The target is mycothiol acetyltransferase: MIQNKIEIIEYSDDLKEAIKLLNYEWLEKYFRVEESDIKSLSNPREEIIDKGGFIFYAKLNDKIVGTVSLLKKTESVYELGKMAVSEKAQGYKIGTLLMEHCLDFAKQKHLKTLILYSNTQLESAIHLYRKYGFSEIKLDEGLYERANIKMEKHIL

The starting design is a 75-residue minibinder: MSERDRRRPRRVIIFRELPDGSVPVVSLRMFEGEIVMTVRLKRDGEVRERSFDLDVSFDEARALAERVFEALVAQ

Predicted structure:
Amino acid sequence: MIQNKIEIIEYSDDLKEAIKLLNYEWLEKYFRVEESDIKSLSNPREEIIDKGGFIFYAKLNDKIVGTVSLLKKTESVYELGKMAVSEKAQGYKIGTLLMEHCLDFAKQKHLKTLILYSNTQLESAIHLYRKYGFSEIKLDEGLYERANIKMEKHIL
Amino acid sequence: MSERDRRRPRRVIIFRELPDGSVPVVSLRMFEGEIVMTVRLKRDGEVRERSFDLDVSFDEARALAERVFEALVAQ
Repeated sequence: MIQNKIEIIEYSDDLKEAIKLLNYEWLEKYFRVEESDIKSLSNPREEIIDKGGFIFYAKLNDKIVGTVSLLKKTESVYELGKMAVSEKAQGYKIGTLLMEHCLDFAKQKHLKTLILYSNTQLESAIHLYRKYGFSEIKLDEGLYERANIKMEKHIL
Repeated sequence: MSERDRRRPRRVIIFRELPDGSVPVVSLRMFEGEIVMTVRLKRDGEVRERSFDLDVSFDEARALAERVFEALVAQ
């Protein structure tokens, strides 16, 4: 019988390319890679980690198959973004595990509010966010041309 | 807690769907020196789950989780 193992791990510089490749897969398929994406995905240490953010990866049987970031906006608000799951890992609920990890981590780190930007054509992602208690809020002038919905969850 | 423990996986999930349709799962969650092991079995639509606070190293916790998982599968 085949055992499956999923691990959630934190960023290290040898995983620099993984966040870029995973995110480019869905960005190029459905949208386009925007200037802010190029900067952050090419320089995750400088643009995310050094600015007080966090990057997590999901490994399935020793292969990196997913990622998510918490991007610091203020002392109390983080953006959940740069979320991507490889098509090769469908059926393993990697997106669910990454979301649960981020929410648990936010509670443990006493982060107060998570926001996210998405597009309503990404139906499974929107369903996931609603399931975990994100609610739609007014979309201001956003960072991303592709975004048509902004959501928020208060962690406490 | 050591620098090494902080860089280890934050979560480990071990699982398998068995021929009878049951799904044993053993997971570890690690945060700031605390380790929680959760043992879960879904069978016939029923889920049984129990969590244990572990006071051991990460390597010891991983070894324990593997042994517990093997015991679940062997039943």

The site is the target's N-terminal strand and the helix beside it. The binder's first strand pairs with the backbone of target Asn4, Ile6 and Ile8, and its side chains reach target Tyr92, Leu97 and His101. Its second strand meets target Asp104 and Gln108, while its second helix lies over target Met1, Gln3 and Lys5. All structures and binding changes here are computed, not measured. Mutated residues are always the binder's, and their contact partners are the target's.

The first mutant combines R11F and F31W. Arg11 touches Ile8, hydrogen-bonds to His101 and forms a salt bridge with Asp104, while Phe31 rests on Gln108. Engineered into the starting design, the pair is predicted to loosen binding greatly. Phe11 reaches Leu97 and Trp31 spreads along the target helix, but these gains probably cannot replace the arginine's polar contacts and a lost backbone bond between binder Arg10 and target Ile8.

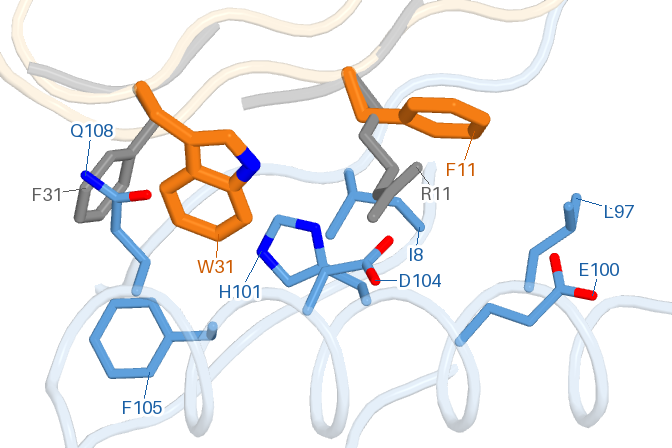
R11F and F31W are shown with target Ile8, Leu97, His101, Asp104 and Gln108, with old side chains gray, new ones orange and target residues blue. Throughout, dashed lines are the polar contacts of just the one model drawn; the text follows the consensus of the predictions, so the two can differ.

I13V shortens a strand residue lying against Ile6 and Leu97, and R62E reverses a helix charge close to Lys5. Next to the starting design, this mutant is predicted to bind better, and it becomes the working design. Val13 keeps Leu97, and Glu62 forms a salt bridge with Lys5. Turning repulsion into attraction is a plausible cause, though the pose also shifts, pairing binder Arg8 with target Glu10.

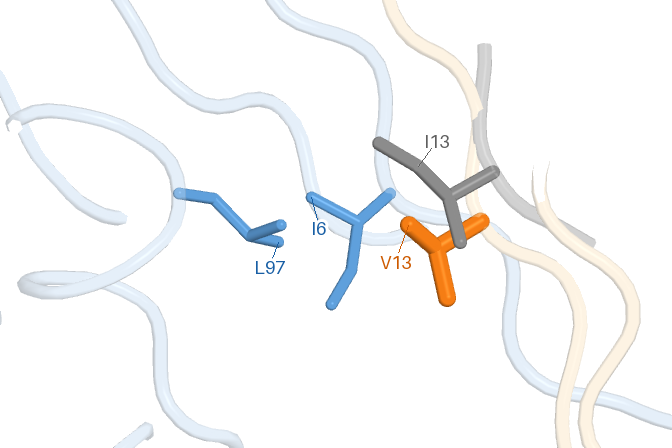
I13V is shown with target Ile6 and Leu97.

R16A, M30Q, K42R and V73I come together. Of the old residues, only loop residue Arg16 holds a steady contact, a hydrogen bond to the Ile2 backbone. Computed binding strength seems higher than for the working design, and all four are carried forward. Ala16 and Ile73 both touch Met1, and binder Arg11 trades its His101 hydrogen bond for a salt bridge with Glu100. Nonpolar cover for the methionine may help, but no mutation is isolated.

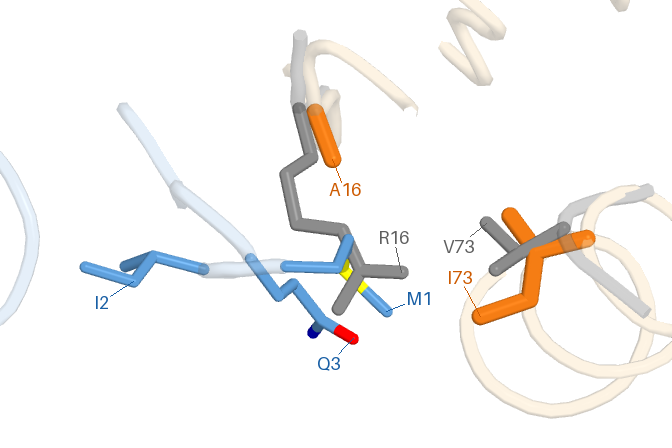
R16A and V73I are shown with target Met1, Ile2 and Gln3.

F15T replaces a first-strand ring nestled against Asn4, Ile6 and Tyr92, and R29K changes the second-strand partner of Asp104. The binder bearing both is expected to engage the target less tightly than the working design does. Lys29 keeps the salt bridge, whereas Thr15 keeps only its backbone bond, so lost packing is the likelier cause.

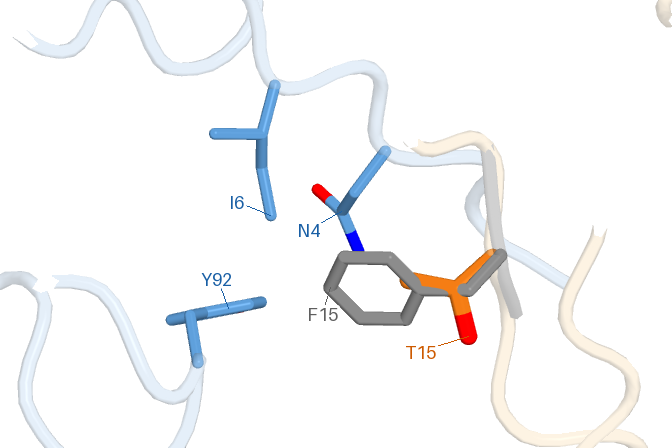
F15T is shown with target Asn4, Ile6 and Tyr92.

R7Y and R29A alter Arg7, a first-helix residue with a backbone hydrogen bond to Gln108, and Arg29, which pairs with Asp104. In the working design, they loosen predicted binding sharply. Tyr7 only grazes Gln108, Ala29 has no steady partner, and binder Pro9 loses some of its packing. Weaker anchoring to this end of the target helix probably explains the drop.

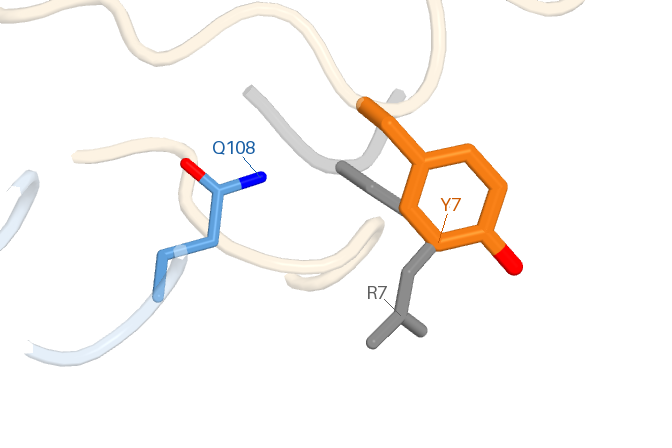
R7Y is shown with target Gln108.

The next mutant carries R4H, A16S, E32D and E66Y. Arg4 brushes Glu10, Ala16 touches Met1, Glu32 has a backbone bond to Gln108, and Glu66 engages Gln3 and Lys5. It is modelled to bind about as well as the working design, which stays unchanged. His4 and Asp32 lose contact, Ser16 adds a hydrogen bond to the Ile2 backbone, and Tyr66 leans on Gln3, so gains and losses may cancel.

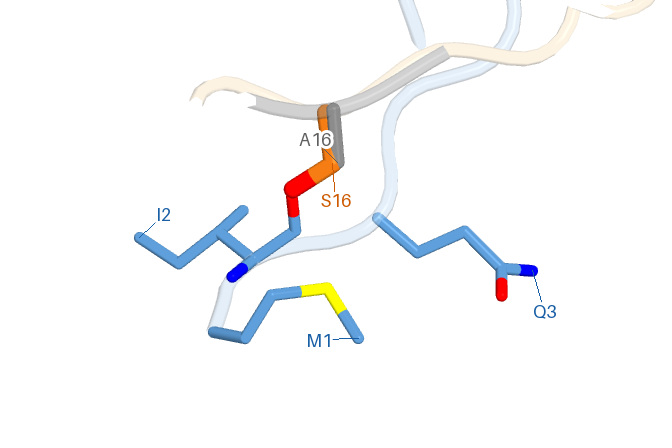
A16S is shown with target Met1, Ile2 and Gln3.

V12P, V13M, F15Y and E66P affect the pairing strand and second helix. Val12 touches Lys5 and Glu7, Val13 meets Leu97, Phe15 sits by Tyr92, and Glu66 holds Gln3 and Lys5. Predicted binding is far weaker than for the working design. The binder cannot be placed reliably, so new contacts are unknown. Proline lacks a backbone NH and may disrupt both strand and helix.

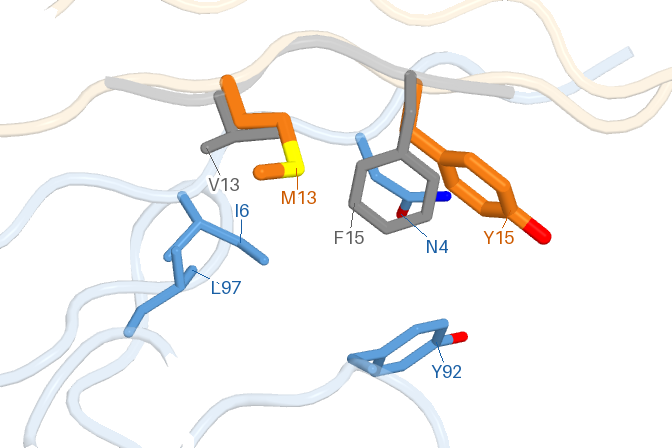
F15Y and V13M, laid onto the earlier design's pose, are shown with target Asn4, Ile6, Tyr92 and Leu97.

P9L and A16Y enlarge two loop residues: Pro9, against Asp104, Phe105 and Gln108, and Ala16, against Met1. This binder is predicted to engage the target about as tightly as the working design and is not adopted. Leu9 stays on the helix at His101, Asp104 and Phe105, while Tyr16 moves to Ile2 and Gln3. Both sites apparently have room for a larger uncharged group.

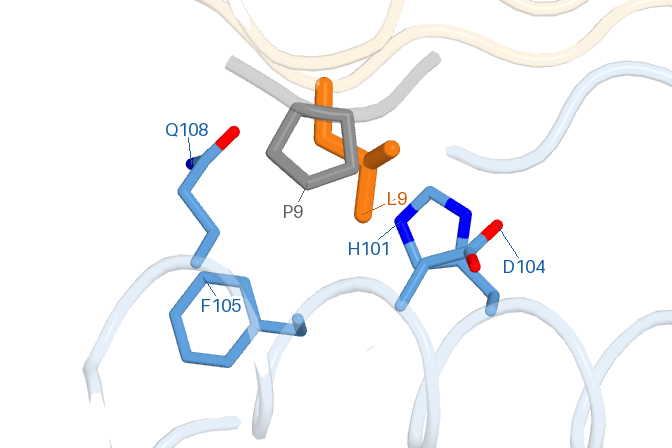
P9L is shown with target His101, Asp104, Phe105 and Gln108.

P9K and A16V change the same contacts with the target helix and Met1. Built into the working design, they are expected to weaken binding greatly. Val16 keeps Met1 and adds Gln3. Lys9 shifts toward Glu10 and sits near the like-charged Lys109, while binder Arg11 loses Glu100. The rearrangement around Lys9 looks the more likely cause.

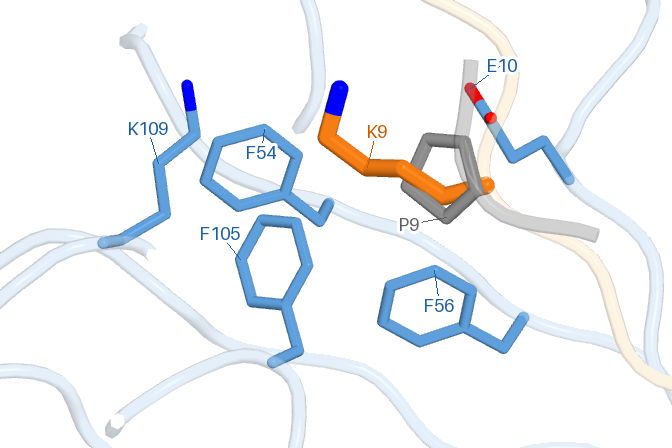
P9K is shown with target Glu10, Phe105 and Lys109, with the old binder laid onto the new pose.

In the mutant with F15L, E32R, F69A and A71E, the old contacts are Phe15 with Asn4, Ile6 and Tyr92, Glu32 with Gln108, and Phe69 with Gln3; Ala71 has no steady partner. Next to the working design, it is predicted to bind worse. Arg32 keeps the backbone bond, but the Leu15 side chain reaches only Ile6, and Ala69 scarcely meets Gln3. Losing either ring, or both, may be responsible.

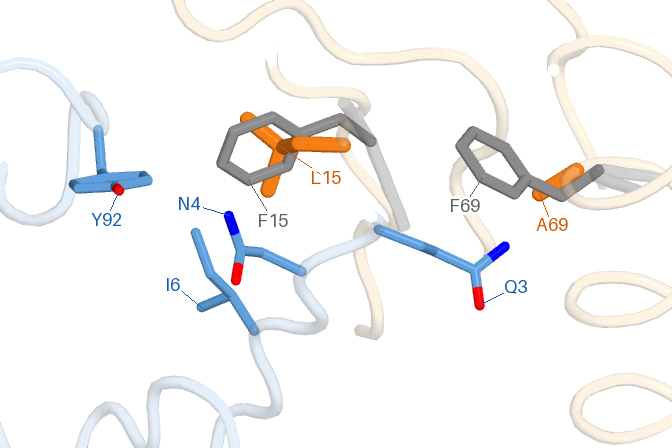
F15L and F69A are shown with target Gln3, Asn4, Ile6 and Tyr92.

R8E, R29Q and E66I change the salt-bridge partners of Glu10, Asp104 and Lys5, respectively, while V13I restores isoleucine beside Leu97. Modelled binding strength falls far below that of the working design. Ile13 keeps the valine's contacts, but the other three lose their bridges. A new pairing of binder Arg10 with target Glu10 apparently cannot compensate.

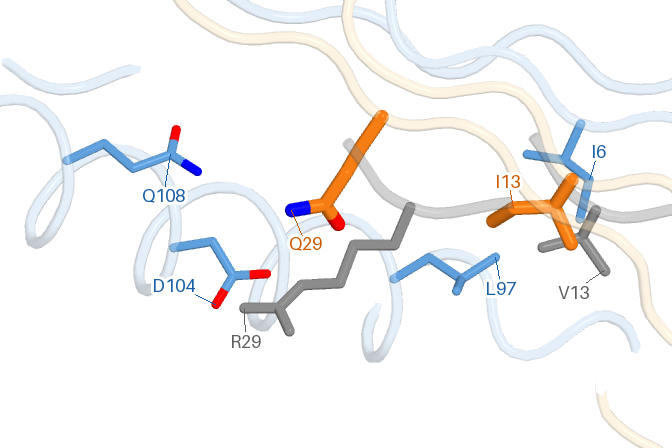
V13I and R29Q are shown with target Ile6, Leu97, Asp104 and Gln108.

V12L lengthens the side chain over Lys5 and Glu7, and E32F replaces the loop residue bonded to Gln108. The binder bearing them is computed to hold the target about as tightly as the working design, which is retained. Leu12 has the same partners, and Phe32 keeps the bond while adding packing. That bond involves backbone, which may explain the tolerance.

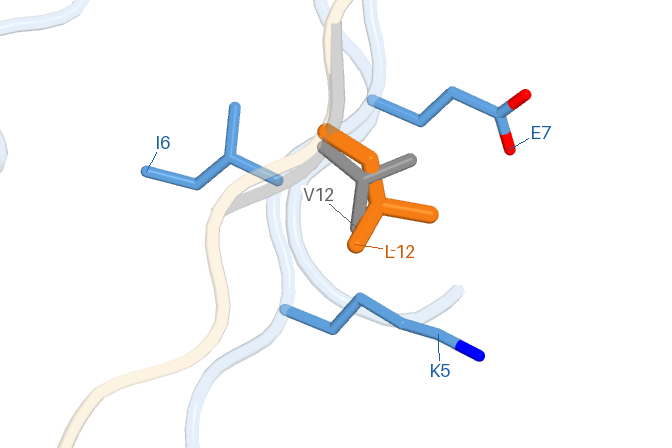
V12L is shown with target Lys5, Ile6 and Glu7.

F15M and E62D alter the ring beside Asn4, Ile6 and Tyr92 and an acid paired with Lys5. Introduced into the working design, they roughly preserve predicted binding and are not kept. Asp62 retains the salt bridge, Met15 still reaches Tyr92, and binder Val13 picks up Ile6. Flexible methionine may stand in for the ring because it keeps the Tyr92 contact that threonine and leucine lose.

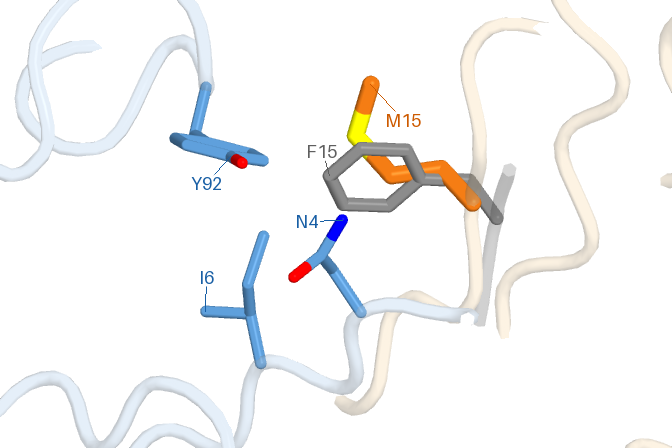
F15M is shown with target Asn4, Ile6 and Tyr92.

P9E, F15W, R29K and E62Q change residues that meet the target helix, Tyr92, Asp104 and Lys5, respectively. Compared with the working design, this mutant is predicted to bind much worse. Glu9 pairs with Lys109 but lies near the like-charged Glu10, Trp15 loses Ile6 and Tyr92, Lys29 keeps its bridge, and Gln62 hardly reaches Lys5. As with Lys9, binder Arg11 loses Glu100, suggesting that either charge at position 9 unsettles this region.

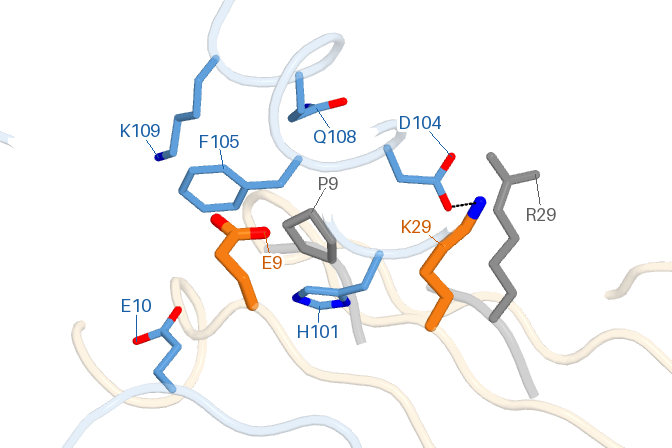
P9E and R29K are shown with target Glu10, Asp104, Phe105 and Lys109.

V13N, I14T, A16M and F31R replace nonpolar residues: Val13 on Leu97, Ile14 on Gln3, Ala16 on Met1, and Phe31 on Asp104 and Lys107. Binding in the model seems far weaker than for the working design. Most contacts persist, so they explain little. Possible costs are polar Asn13 against Leu97, Arg31 lying near Lys107 despite its new bridge to Asp104, and the broken bridge from binder Glu66 to Lys5.

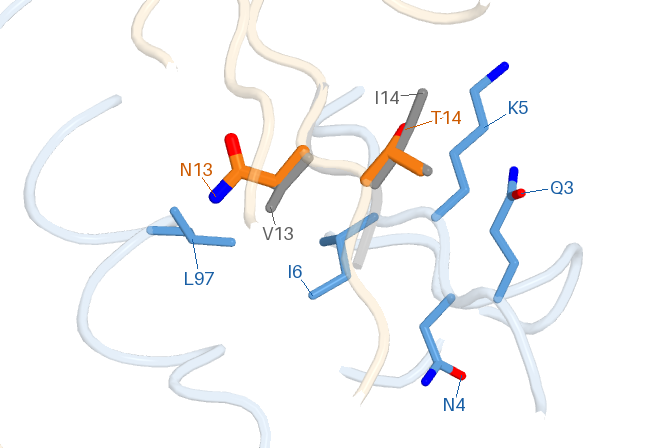
V13N and I14T are shown with target Gln3, Ile6 and Leu97.

I14F enlarges the strand residue on Gln3, and E62S replaces a partner of Lys5. This binder is expected to engage the target about as tightly as the working design, which stands. Phe14 moves onto Lys5, while the salt bridges from binder positions 62 and 66 both disappear. Packing may offset them, or avoiding a positive charge at 62 may matter more than forming a bridge.

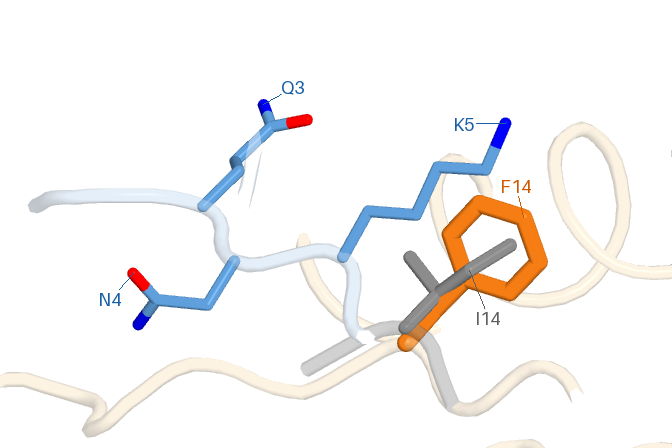
I14F is shown with target Gln3, Asn4 and Lys5.

R4Y changes a first-helix residue that only skims Glu10, and I35V trims a third-strand residue with no steady target contact. Engineered into the working design, the two tighten predicted binding and are carried forward. Tyr4 lies against Glu10 and hydrogen-bonds to it. That combination of ring and hydroxyl is the likely benefit, although an indirect effect of Val35 cannot be excluded.

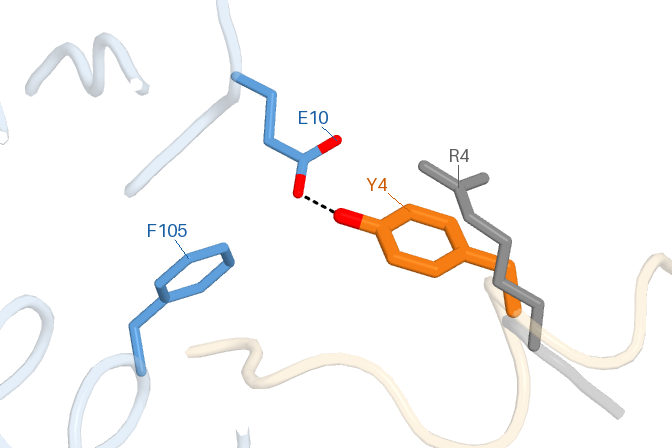
R4Y is shown with target Glu10 and Phe105.

I14T, F15V, A16V and R29Y alter contacts with Gln3, the Tyr92 patch, Met1 and Asp104, respectively. Next to the updated working design, this mutant is modelled to bind far worse. Thr14 and Val16 keep their partners, but Val15 loses its packing, Tyr29 lies on the helix without a salt bridge, and binder Tyr4 leaves Glu10. These losses probably add up.

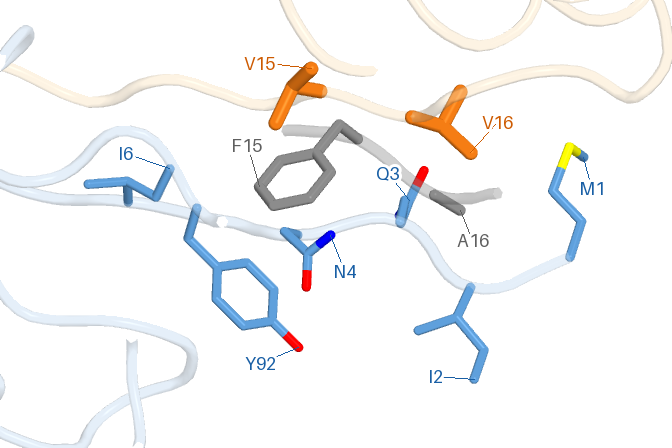
F15V and A16V are shown with target Met1, Gln3, Asn4, Ile6 and Tyr92.

The best design carries R4Y, I13V, R16A, M30Q, I35V, K42R, R62E and V73I. Its interface is modelled with confidence, and it is predicted to bind far better than the start: MSEYDRRRPRRVVIFAELPDGSVPVVSLRQFEGEVVMTVRLRRDGEVRERSFDLDVSFDEAEALAERVFEALIAQ

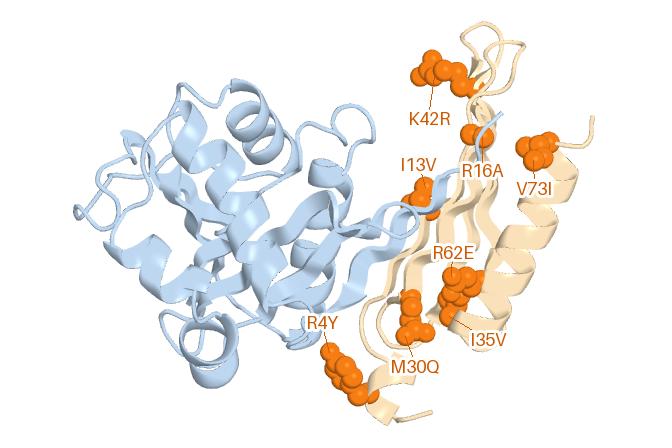
The final complex is shown with the target pale blue, the binder pale orange and side chains that differ from the start as orange spheres.

The predictions favor a binder whose positions 11, 13 and 15 pair with the backbone of the target's N-terminal strand. Side-chain preferences are inferences, since every mutant combines changes. They point to Arg11 for target Glu100 and Asp104, a compact nonpolar residue at 13 for target Leu97, and phenylalanine or methionine at 15 to reach target Tyr92. Around that strand, they favor binder Arg29 against Asp104, Tyr4 and Arg8 against Glu10, nonpolar cover for target Met1 from positions 16 and 73, and an acidic or neutral residue at 62 near target Lys5. Binder positions 16 and 32 accept varied side chains, and 9 takes proline or leucine. The predictions argue against a charge at 9, a residue at 15 that misses Tyr92, loss of the positive charge at 11 or 29, and probably polar replacements at 13 or prolines within the pairing strand and second helix.